# Substitutions in an antibody against a RuvA helicase

The surface we are looking at is a short helix, the loops on either side of it and a neighbouring strand, a patch that mixes exposed tyrosines with polar amides. It belongs to a RuvA family Holliday junction DNA helicase from Tetragenococcus muriaticus, of which our sequence may be a single domain. The binder covering it is an antibody Fv.

The target sequence: MYEYIIGNLTEIYPAYIVVENNGVGYQIASGNPYQYSNQVNQQIKIFVHQVIREDAHTLYGFNTLEEKIYFYA

The starting heavy and light chains: VH: QVQLEQSGAEVKKPGSSVKVSCKASGPSFSKYDISWVRQAPGQGLEWMGRIEPGMDEINYAQKFQGRVTFTADKSTATSYMELRSLKSEDTAVYYCARWALRKKNGFGFVWGLGTTVTVSS VL: DIVMTQSPLSLPVIPGEPASISCRSSQSLLYSNGKSGLDWYLQKPGQSPQLLIYLASNRASGVPDRFSGSGSGTDFTLTISRVEAEDVGVYYCLQLLSSSSDTFGGGTKLEIK

Predicted complex (target, then binder):
Amino acid sequence: MYEYIIGNLTEIYPAYIVVENNGVGYQIASGNPYQYSNQVNQQIKIFVHQVIREDAHTLYGFNTLEEKIYFYA
Amino acid sequence: QVQLEQSGAEVKKPGSSVKVSCKASGPSFSKYDISWVRQAPGQGLEWMGRIEPGMDEINYAQKFQGRVTFTADKSTATSYMELRSLKSEDTAVYYCARWALRKKNGFGFVWGLGTTVTVSS
Amino acid sequence: DIVMTQSPLSLPVIPGEPASISCRSSQSLLYSNGKSGLDWYLQKPGQSPQLLIYLASNRASGVPDRFSGSGSGTDFTLTISRVEAEDVGVYYCLQLLSSSSDTFGGGTKLEIK
Repeated sequence: MYEYIIGNLTEIYPAYIVVENNGVGYQIASGNPYQYSNQVNQQIKIFVHQVIREDAHTLYGFNTLEEKIYFYA
Repeated sequence: QVQLEQSGAEVKKPGSSVKVSCKASGPSFSKYDISWVRQAPGQGLEWMGRIEPGMDEINYAQKFQGRVTFTADKSTATSYMELRSLKSEDTAVYYCARWALRKKNGFGFVWGLGTTVTVSS
Repeated sequence: DIVMTQSPLSLPVIPGEPASISCRSSQSLLYSNGKSGLDWYLQKPGQSPQLLIYLASNRASGVPDRFSGSGSGTDFTLTISRVEAEDVGVYYCLQLLSSSSDTFGGGTKLEIK
């Protein structure tokens, strides 16, 4: 039930990023993590959509609320 | 630091195949992308495609679709590029390049030293 | 496919003088966060390519501040404020808009006059 996450961008992987907030590292799936390459160790705000399945909890990340709404329209 | 070790030079006949290896050495990390790029003598860089072993994602450049196969062995951190039905135009230096995760300092590509493949009769 | 066009093809310079290299893409390279998926590489004689600039304008680690990148969308420029002898080689732009298809520019050979 997260709308967005604000935190430190600590890691970038081919399919996701990690944003750290208050000692918690959030794994956020991204279609293009490379776009954040210049923001490592900086504060970032990522809008998220949470998908809960029997075998996984996944956060999907978007740059703006509009992008998130359009994707799930 | 990640370093990429490529297999040695190869001389091949037209119509044969070549398989070039690219081993990541240095500190291990959980996930990576490998891109393959070639450069014919006196020519520019040409992207051949990429493999993301953790997600079973592979993308081939259209020019190579059907002739090239990328594979990876996660247990040895080694990626492979196999190019089939070789022609003299395939004579080139073949590079692997990979996204290297830098903990505090961002993100960048690391390139292998290249593997020379010569195709001649 | 996205076509990347570099100019000039060859760039002879006198040491200490500025140099400028242009790269144009057939499509916009903008990501949704406003950054552009455009990198600059230098291949020195006999070496593998080295990253200079990423996301159009950010210097890679260890790259001297005489190198700068500018532009957005479709038009990009690499500028060297004062060329040094060690800067000789071939400069390539690379588009990274989609992970499924990357494209290099044709290259610009920088030489000392």

All structures and effects here come from a prediction model, and real binding may differ. Numbering runs sequentially along each chain. Antibody residues are labelled heavy or light, and each design is compared with the template, the best design up to that point.

At the outset, the light chain surrounds target N32 to N38, while the heavy chain lies over target I12 to A15 and reaches across to target Y34 and S37.

## 1. Heavy E52H, heavy L101V, light N58K

We begin with heavy E52H, heavy L101V and light N58K, which together are predicted to impair binding. In the template, heavy L101 in CDR-H3 rests against target I12 and Y13, light N58 meets target N38, and heavy E52 grazes target P14 and A15. A shorter valine might lose hydrophobic contact, but the variant cannot be placed reliably, and no single substitution can be blamed.

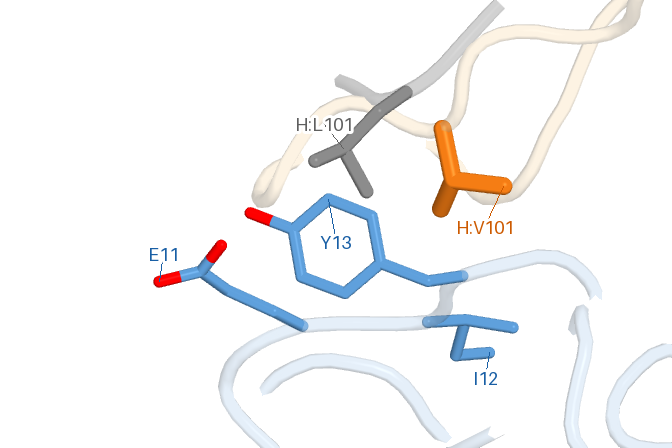
Heavy L101V near target E11, I12 and Y13, with the old side chain gray, the new one orange and target residues blue. Dashes in these pictures mark polar contacts in a single prediction; only those that persist from model to model count as bonds in the text.

## 2. Heavy S30N, heavy K104R, light Y31W, light N33F

With heavy S30N, heavy K104R, light Y31W and light N33F, computed binding goes down sharply. The heavy positions have little or no contact to lose. In CDR-L1, however, light Y31 lies against target N32 and Q35, and light N33 hydrogen-bonds to the backbone of target Q35. Phenylalanine cannot make that bond, and the larger rings may crowd the loop, though without a dependable pose this is inference.

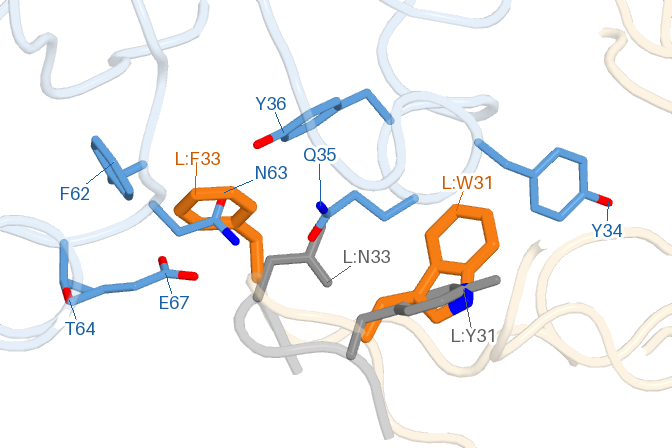
Light N33F and Y31W, laid onto the template's pose, near target Y34, Q35, Y36 and N63.

## 3. Heavy D33N, E52D, L101D and K104W

Heavy D33N, E52D, L101D and K104W are predicted to be strongly deleterious as a set. Heavy D33 originally touches target P14, while heavy E52 and K104 only skim the surface. No credible complex emerges. One suspect is the aspartate at heavy 101, which brings a charge to where leucine covers target I12 and Y13.

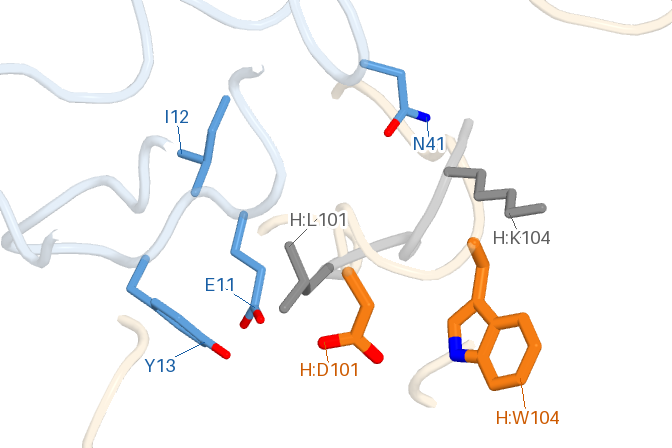
Heavy L101D and K104W, laid onto the template's pose, near target I12, Y13 and N41.

## 4. Light Y31A

Now take light Y31A alone: the modelled interaction gets much weaker. Alanine removes the ring that lies against target N32 and Q35, and the antibody no longer finds a convincing position. That suggests this tyrosine helps seat CDR-L1.

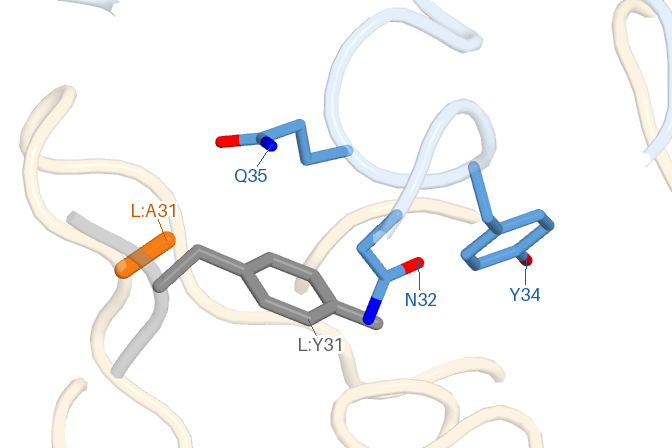
Light Y31A, laid onto the template's pose, beside target N32, Y34 and Q35.

## 5. Light Y31L

Light Y31L is predicted to be highly damaging. Leucine restores some bulk next to target N32 and Q35, yet the pose is again uncertain. Hydrophobicity alone seems insufficient, and the site may need tyrosine's flat ring, its hydroxyl or both.

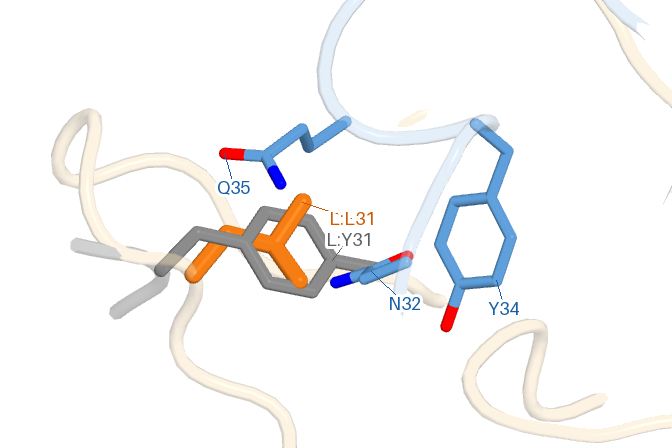
Light Y31L beside target N32, Y34 and Q35.

## 6. Heavy G106S

Heavy G106S, in CDR-H3, is predicted to be beneficial and enters the template. Neither glycine nor serine makes lasting contact with the target. Elsewhere, heavy M55 leaves target A15, and the light L97 backbone loses its hydrogen bond to target N32. The contacts do not explain the gain, though serine may restrict a flexible loop.

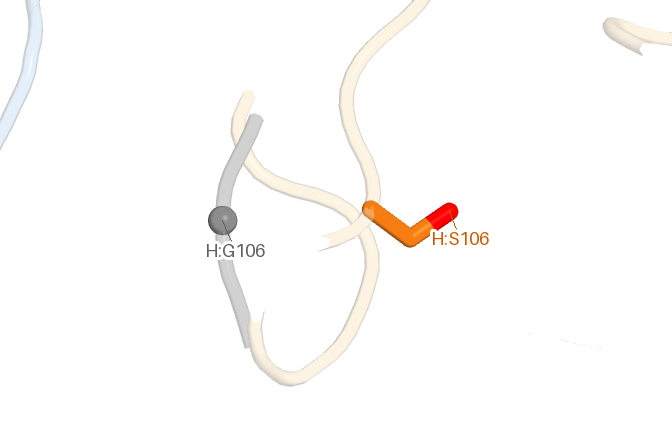
Heavy G106S, with the old binder laid onto the new pose and no target residue close enough to draw.

## 7. Heavy K31E, heavy F107Y, light K35N

For heavy K31E, heavy F107Y and light K35N, computed binding goes up, and all three are carried forward. Light K35 only brushes target Q35 and N38, whereas asparagine hydrogen-bonds to the former's backbone and to the latter. A short amide seems well suited to this polar spot. Heavy 107 keeps target S37 and trades target V40 for Y34, and heavy 31 stays against target Y13.

The contacts lost in design 6 return, and light Y31 gains a hydrogen bond to target N32. Meanwhile heavy Y32 leaves target Y13, and light N33 packs less against target Q35. We cannot divide the credit among the substitutions.

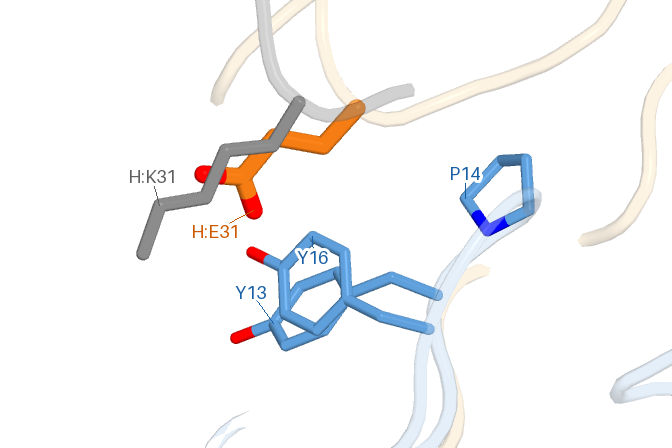
Heavy K31E beside target Y13, P14 and Y16.

## 8. Heavy W99P

Heavy W99P is predicted to be neutral, so the template keeps its tryptophan. That side chain spans target I12, Y13, P14 and Y34, while proline holds on to none of them. The contacts leave this tolerance unexplained: a residue can touch a broad area and still be replaceable.

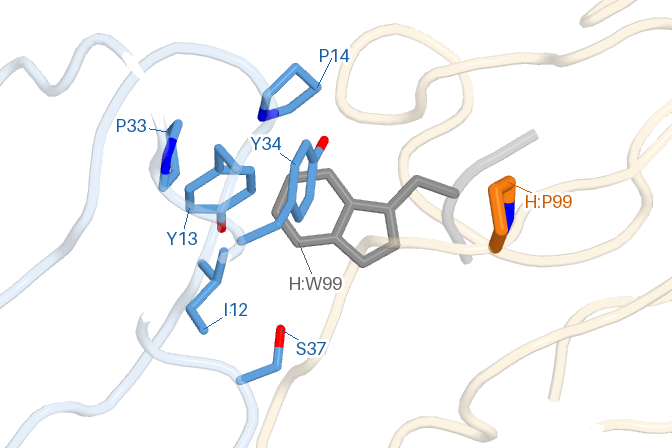
Heavy W99P near target I12, Y13, P14 and Y34.

## 9. Heavy Y107N, light N33S, light N58K

Combining heavy Y107N, light N33S and light N58K is predicted to impair binding severely. The substitutions remove the ring against target Y34 and S37, shorten the amide that bonds to target Q35 and Q39, and add a charge near target N38. The variant has no trustworthy pose, so their separate effects are unresolved.

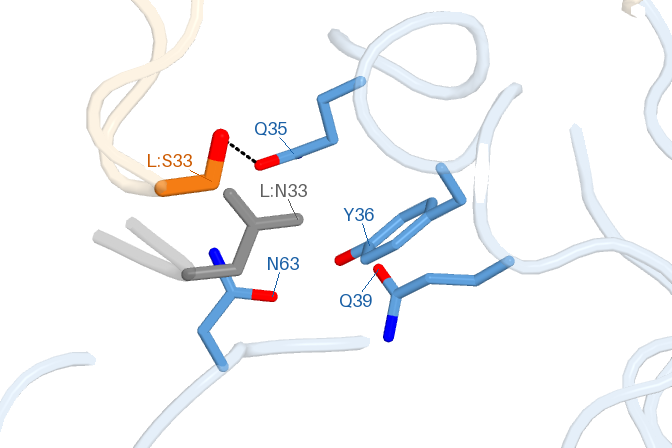
Light N33S near target Q35, Y36, Q39 and N63.

## 10. Light Y31F, G37D and L55R

The modelled interaction becomes far weaker with light Y31F, G37D and L55R. Phenylalanine lacks the hydroxyl that can bond to target N32. Light G37 sits just beside target Y34, and light L55, in CDR-L2, nestles against target Y34, Q35, S37 and N38. Larger, charged side chains may not fit there, but the model offers no reliable arrangement to check.

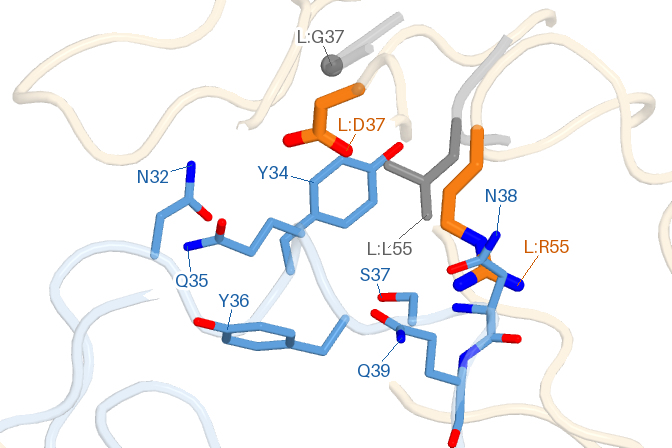
Light L55R and G37D, laid onto the template's pose, near target Y34, Q35, S37 and N38.

## 11. Heavy Y32E, heavy W99L, light N35L, light L96F

Heavy Y32E, heavy W99L, light N35L and light L96F are together predicted to be very damaging, and the pose is left undefined. Heavy Y32 only skims target P14, and proline is tolerated at heavy 99, so the light chain draws suspicion. Leucine at light 35 cannot keep the side-chain bonds to target Q35 and N38, and phenylalanine at light 96 may crowd target Y34.

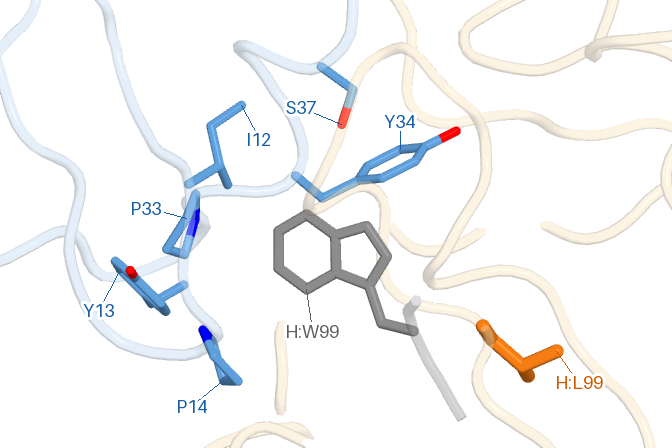
Heavy W99L, laid onto the template's pose, near target I12, Y13, P14 and Y34.

## 12. Light N33S

With light N33S by itself, computed binding falls steeply. Asparagine hydrogen-bonds to the target Q35 backbone and to target Q39, and touches target N63. Serine bonds to and rests against target Q35 but loses the other partners. The pose shifts, and heavy E31 leaves target Y13. The amide's reach probably matters, and this substitution could be enough to account for design 9.

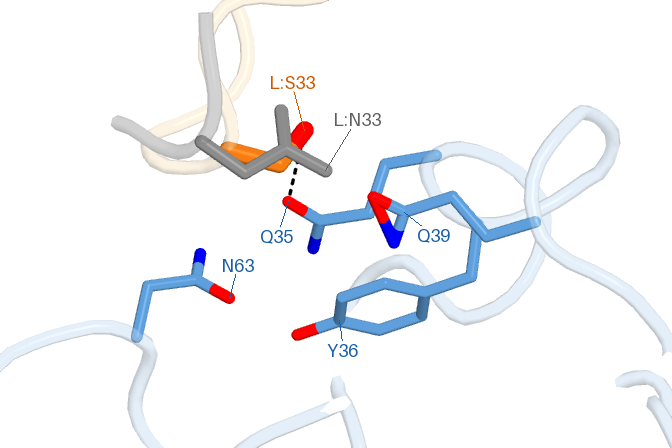
Light N33S alongside target Q35, Y36, Q39 and N63.

## 13. Light L55P

Light L55P is predicted to be deleterious. Of leucine's contacts with target Y34, Q35, S37 and N38, proline retains only the last. The backbone hydrogen bond to target Y34 also goes, consistent with proline having no amide hydrogen. Next door, light Y54 loses touch with target N38.

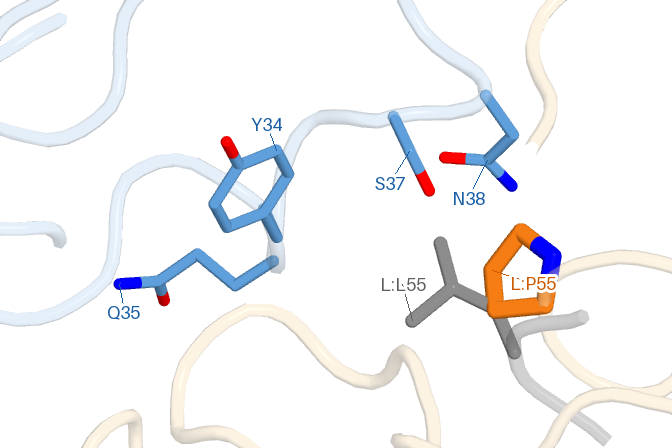
Light L55P beside target Y34, Q35, S37 and N38.

## 14. Heavy E52I

Heavy E52I, in CDR-H2, is predicted to improve binding and joins the template. Both side chains lie against target P14, so the partner is unchanged. A hydrocarbon presumably suits the proline ring better than a carboxylate, which is costly to shield from water. The earlier histidine and aspartate here come with other substitutions and cannot be judged alone.

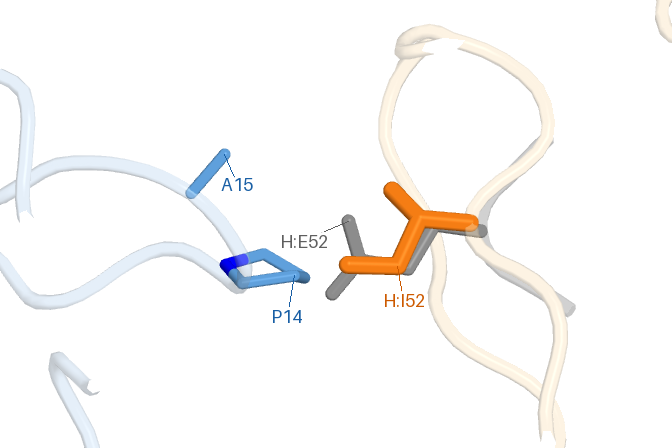
Heavy E52I beside target P14 and A15.

## 15. Heavy P53L, A100V, L101W and R102T

Heavy P53L, A100V, L101W and R102T are predicted to be advantageous, and the template takes all four. Heavy L101 by now only grazes target I12, while tryptophan settles against it. Threonine gives up heavy R102's faint contacts with target T10 to I12, and heavy K103 leaves target E11. Heavy 53 and 100 make no lasting contact before or after. Better cover of target I12 is a plausible reason, but it is not tested separately.

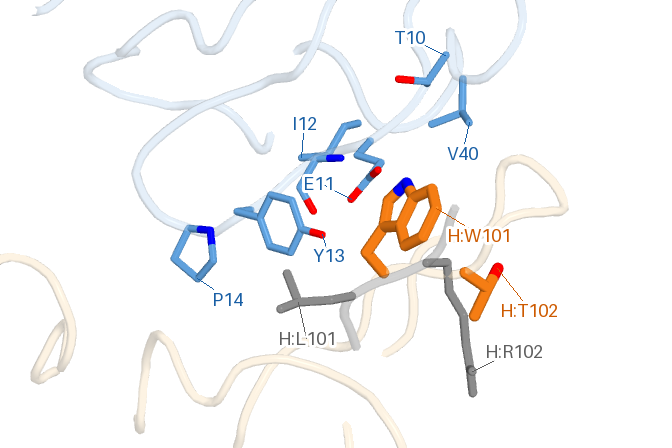
Heavy L101W and R102T near target T10, E11, I12 and Y13.

## 16. Light Y54R, L97Y and S99N

With light Y54R, L97Y and S99N, the modelled interaction gets weaker. The framework tyrosine at light 54 rests against target S37 and N38, whereas arginine merely brushes target Y34 and S37. Light 99 loses its hydrogen bond to the target G31 backbone, while light 97 keeps its backbone bond to target N32.

Light Y31 also shifts its packing from target Y34 to N32, and light L55 loses its bond to target Y34. The grip around the helix appears to loosen, although the cause is not isolated.

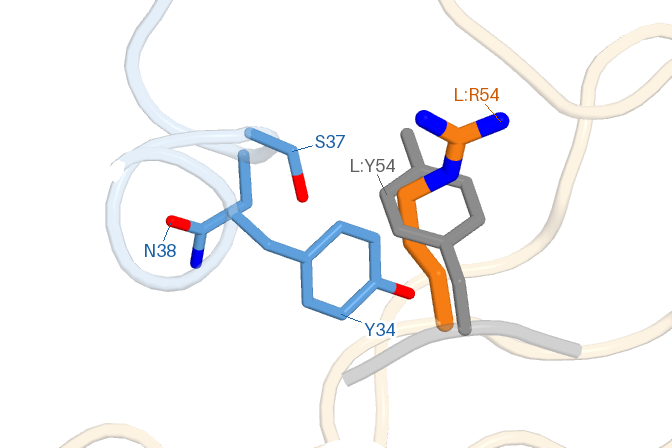
Light Y54R near target Y34, S37 and N38.

## What this target wants

The best overall is design 15, with a confidently modelled interface and predicted binding far better than at the start. It carries heavy K31E, E52I, P53L, A100V, L101W, R102T, G106S and F107Y, plus light K35N.

Its sequence: VH: QVQLEQSGAEVKKPGSSVKVSCKASGPSFSEYDISWVRQAPGQGLEWMGRIILGMDEINYAQKFQGRVTFTADKSTATSYMELRSLKSEDTAVYYCARWVWTKKNSYGFVWGLGTTVTVSS VL: DIVMTQSPLSLPVIPGEPASISCRSSQSLLYSNGNSGLDWYLQKPGQSPQLLIYLASNRASGVPDRFSGSGSGTDFTLTISRVEAEDVGVYYCLQLLSSSSDTFGGGTKLEIK

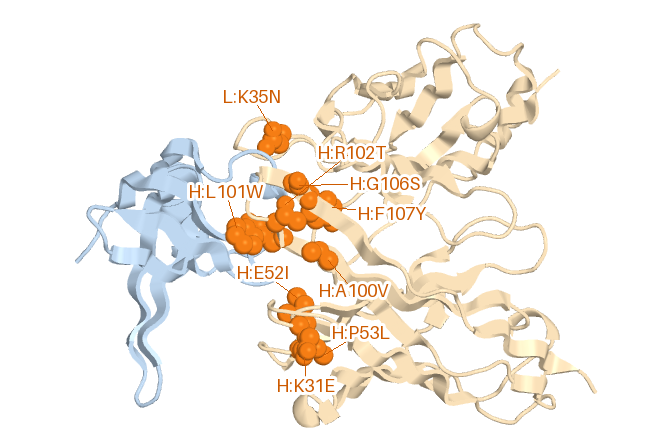
The final complex, with the target pale blue, the binder pale orange and side chains that differ from the start as orange spheres.

The predictions favor a close, largely light-chain fit around target N32 to N38. The clearest preferences are tyrosine at light 31, asparagine at light 33 and leucine rather than proline at light 55. Light D39, light L96 and heavy Y107 help enclose target Y34, and light Y54 covers target S37 and N38. Short polar side chains supply hydrogen bonds: light N35 to target Q35 and N38, light S32 to target N63 and E67, and light S99 to the target G31 backbone.

On the heavy side, the predictions favor hydrophobic cover, with isoleucine at heavy 52 by target P14 and, less certainly, tryptophan at heavy 101 against target I12. Serine is preferred to glycine at heavy 106, and heavy 99 tolerates proline. They argue against shrinking light Y31 or N33 and against proline at light 55. More tentatively, since the evidence comes from combined substitutions, they discourage adding bulk or charge where the light chain meets the target's helix.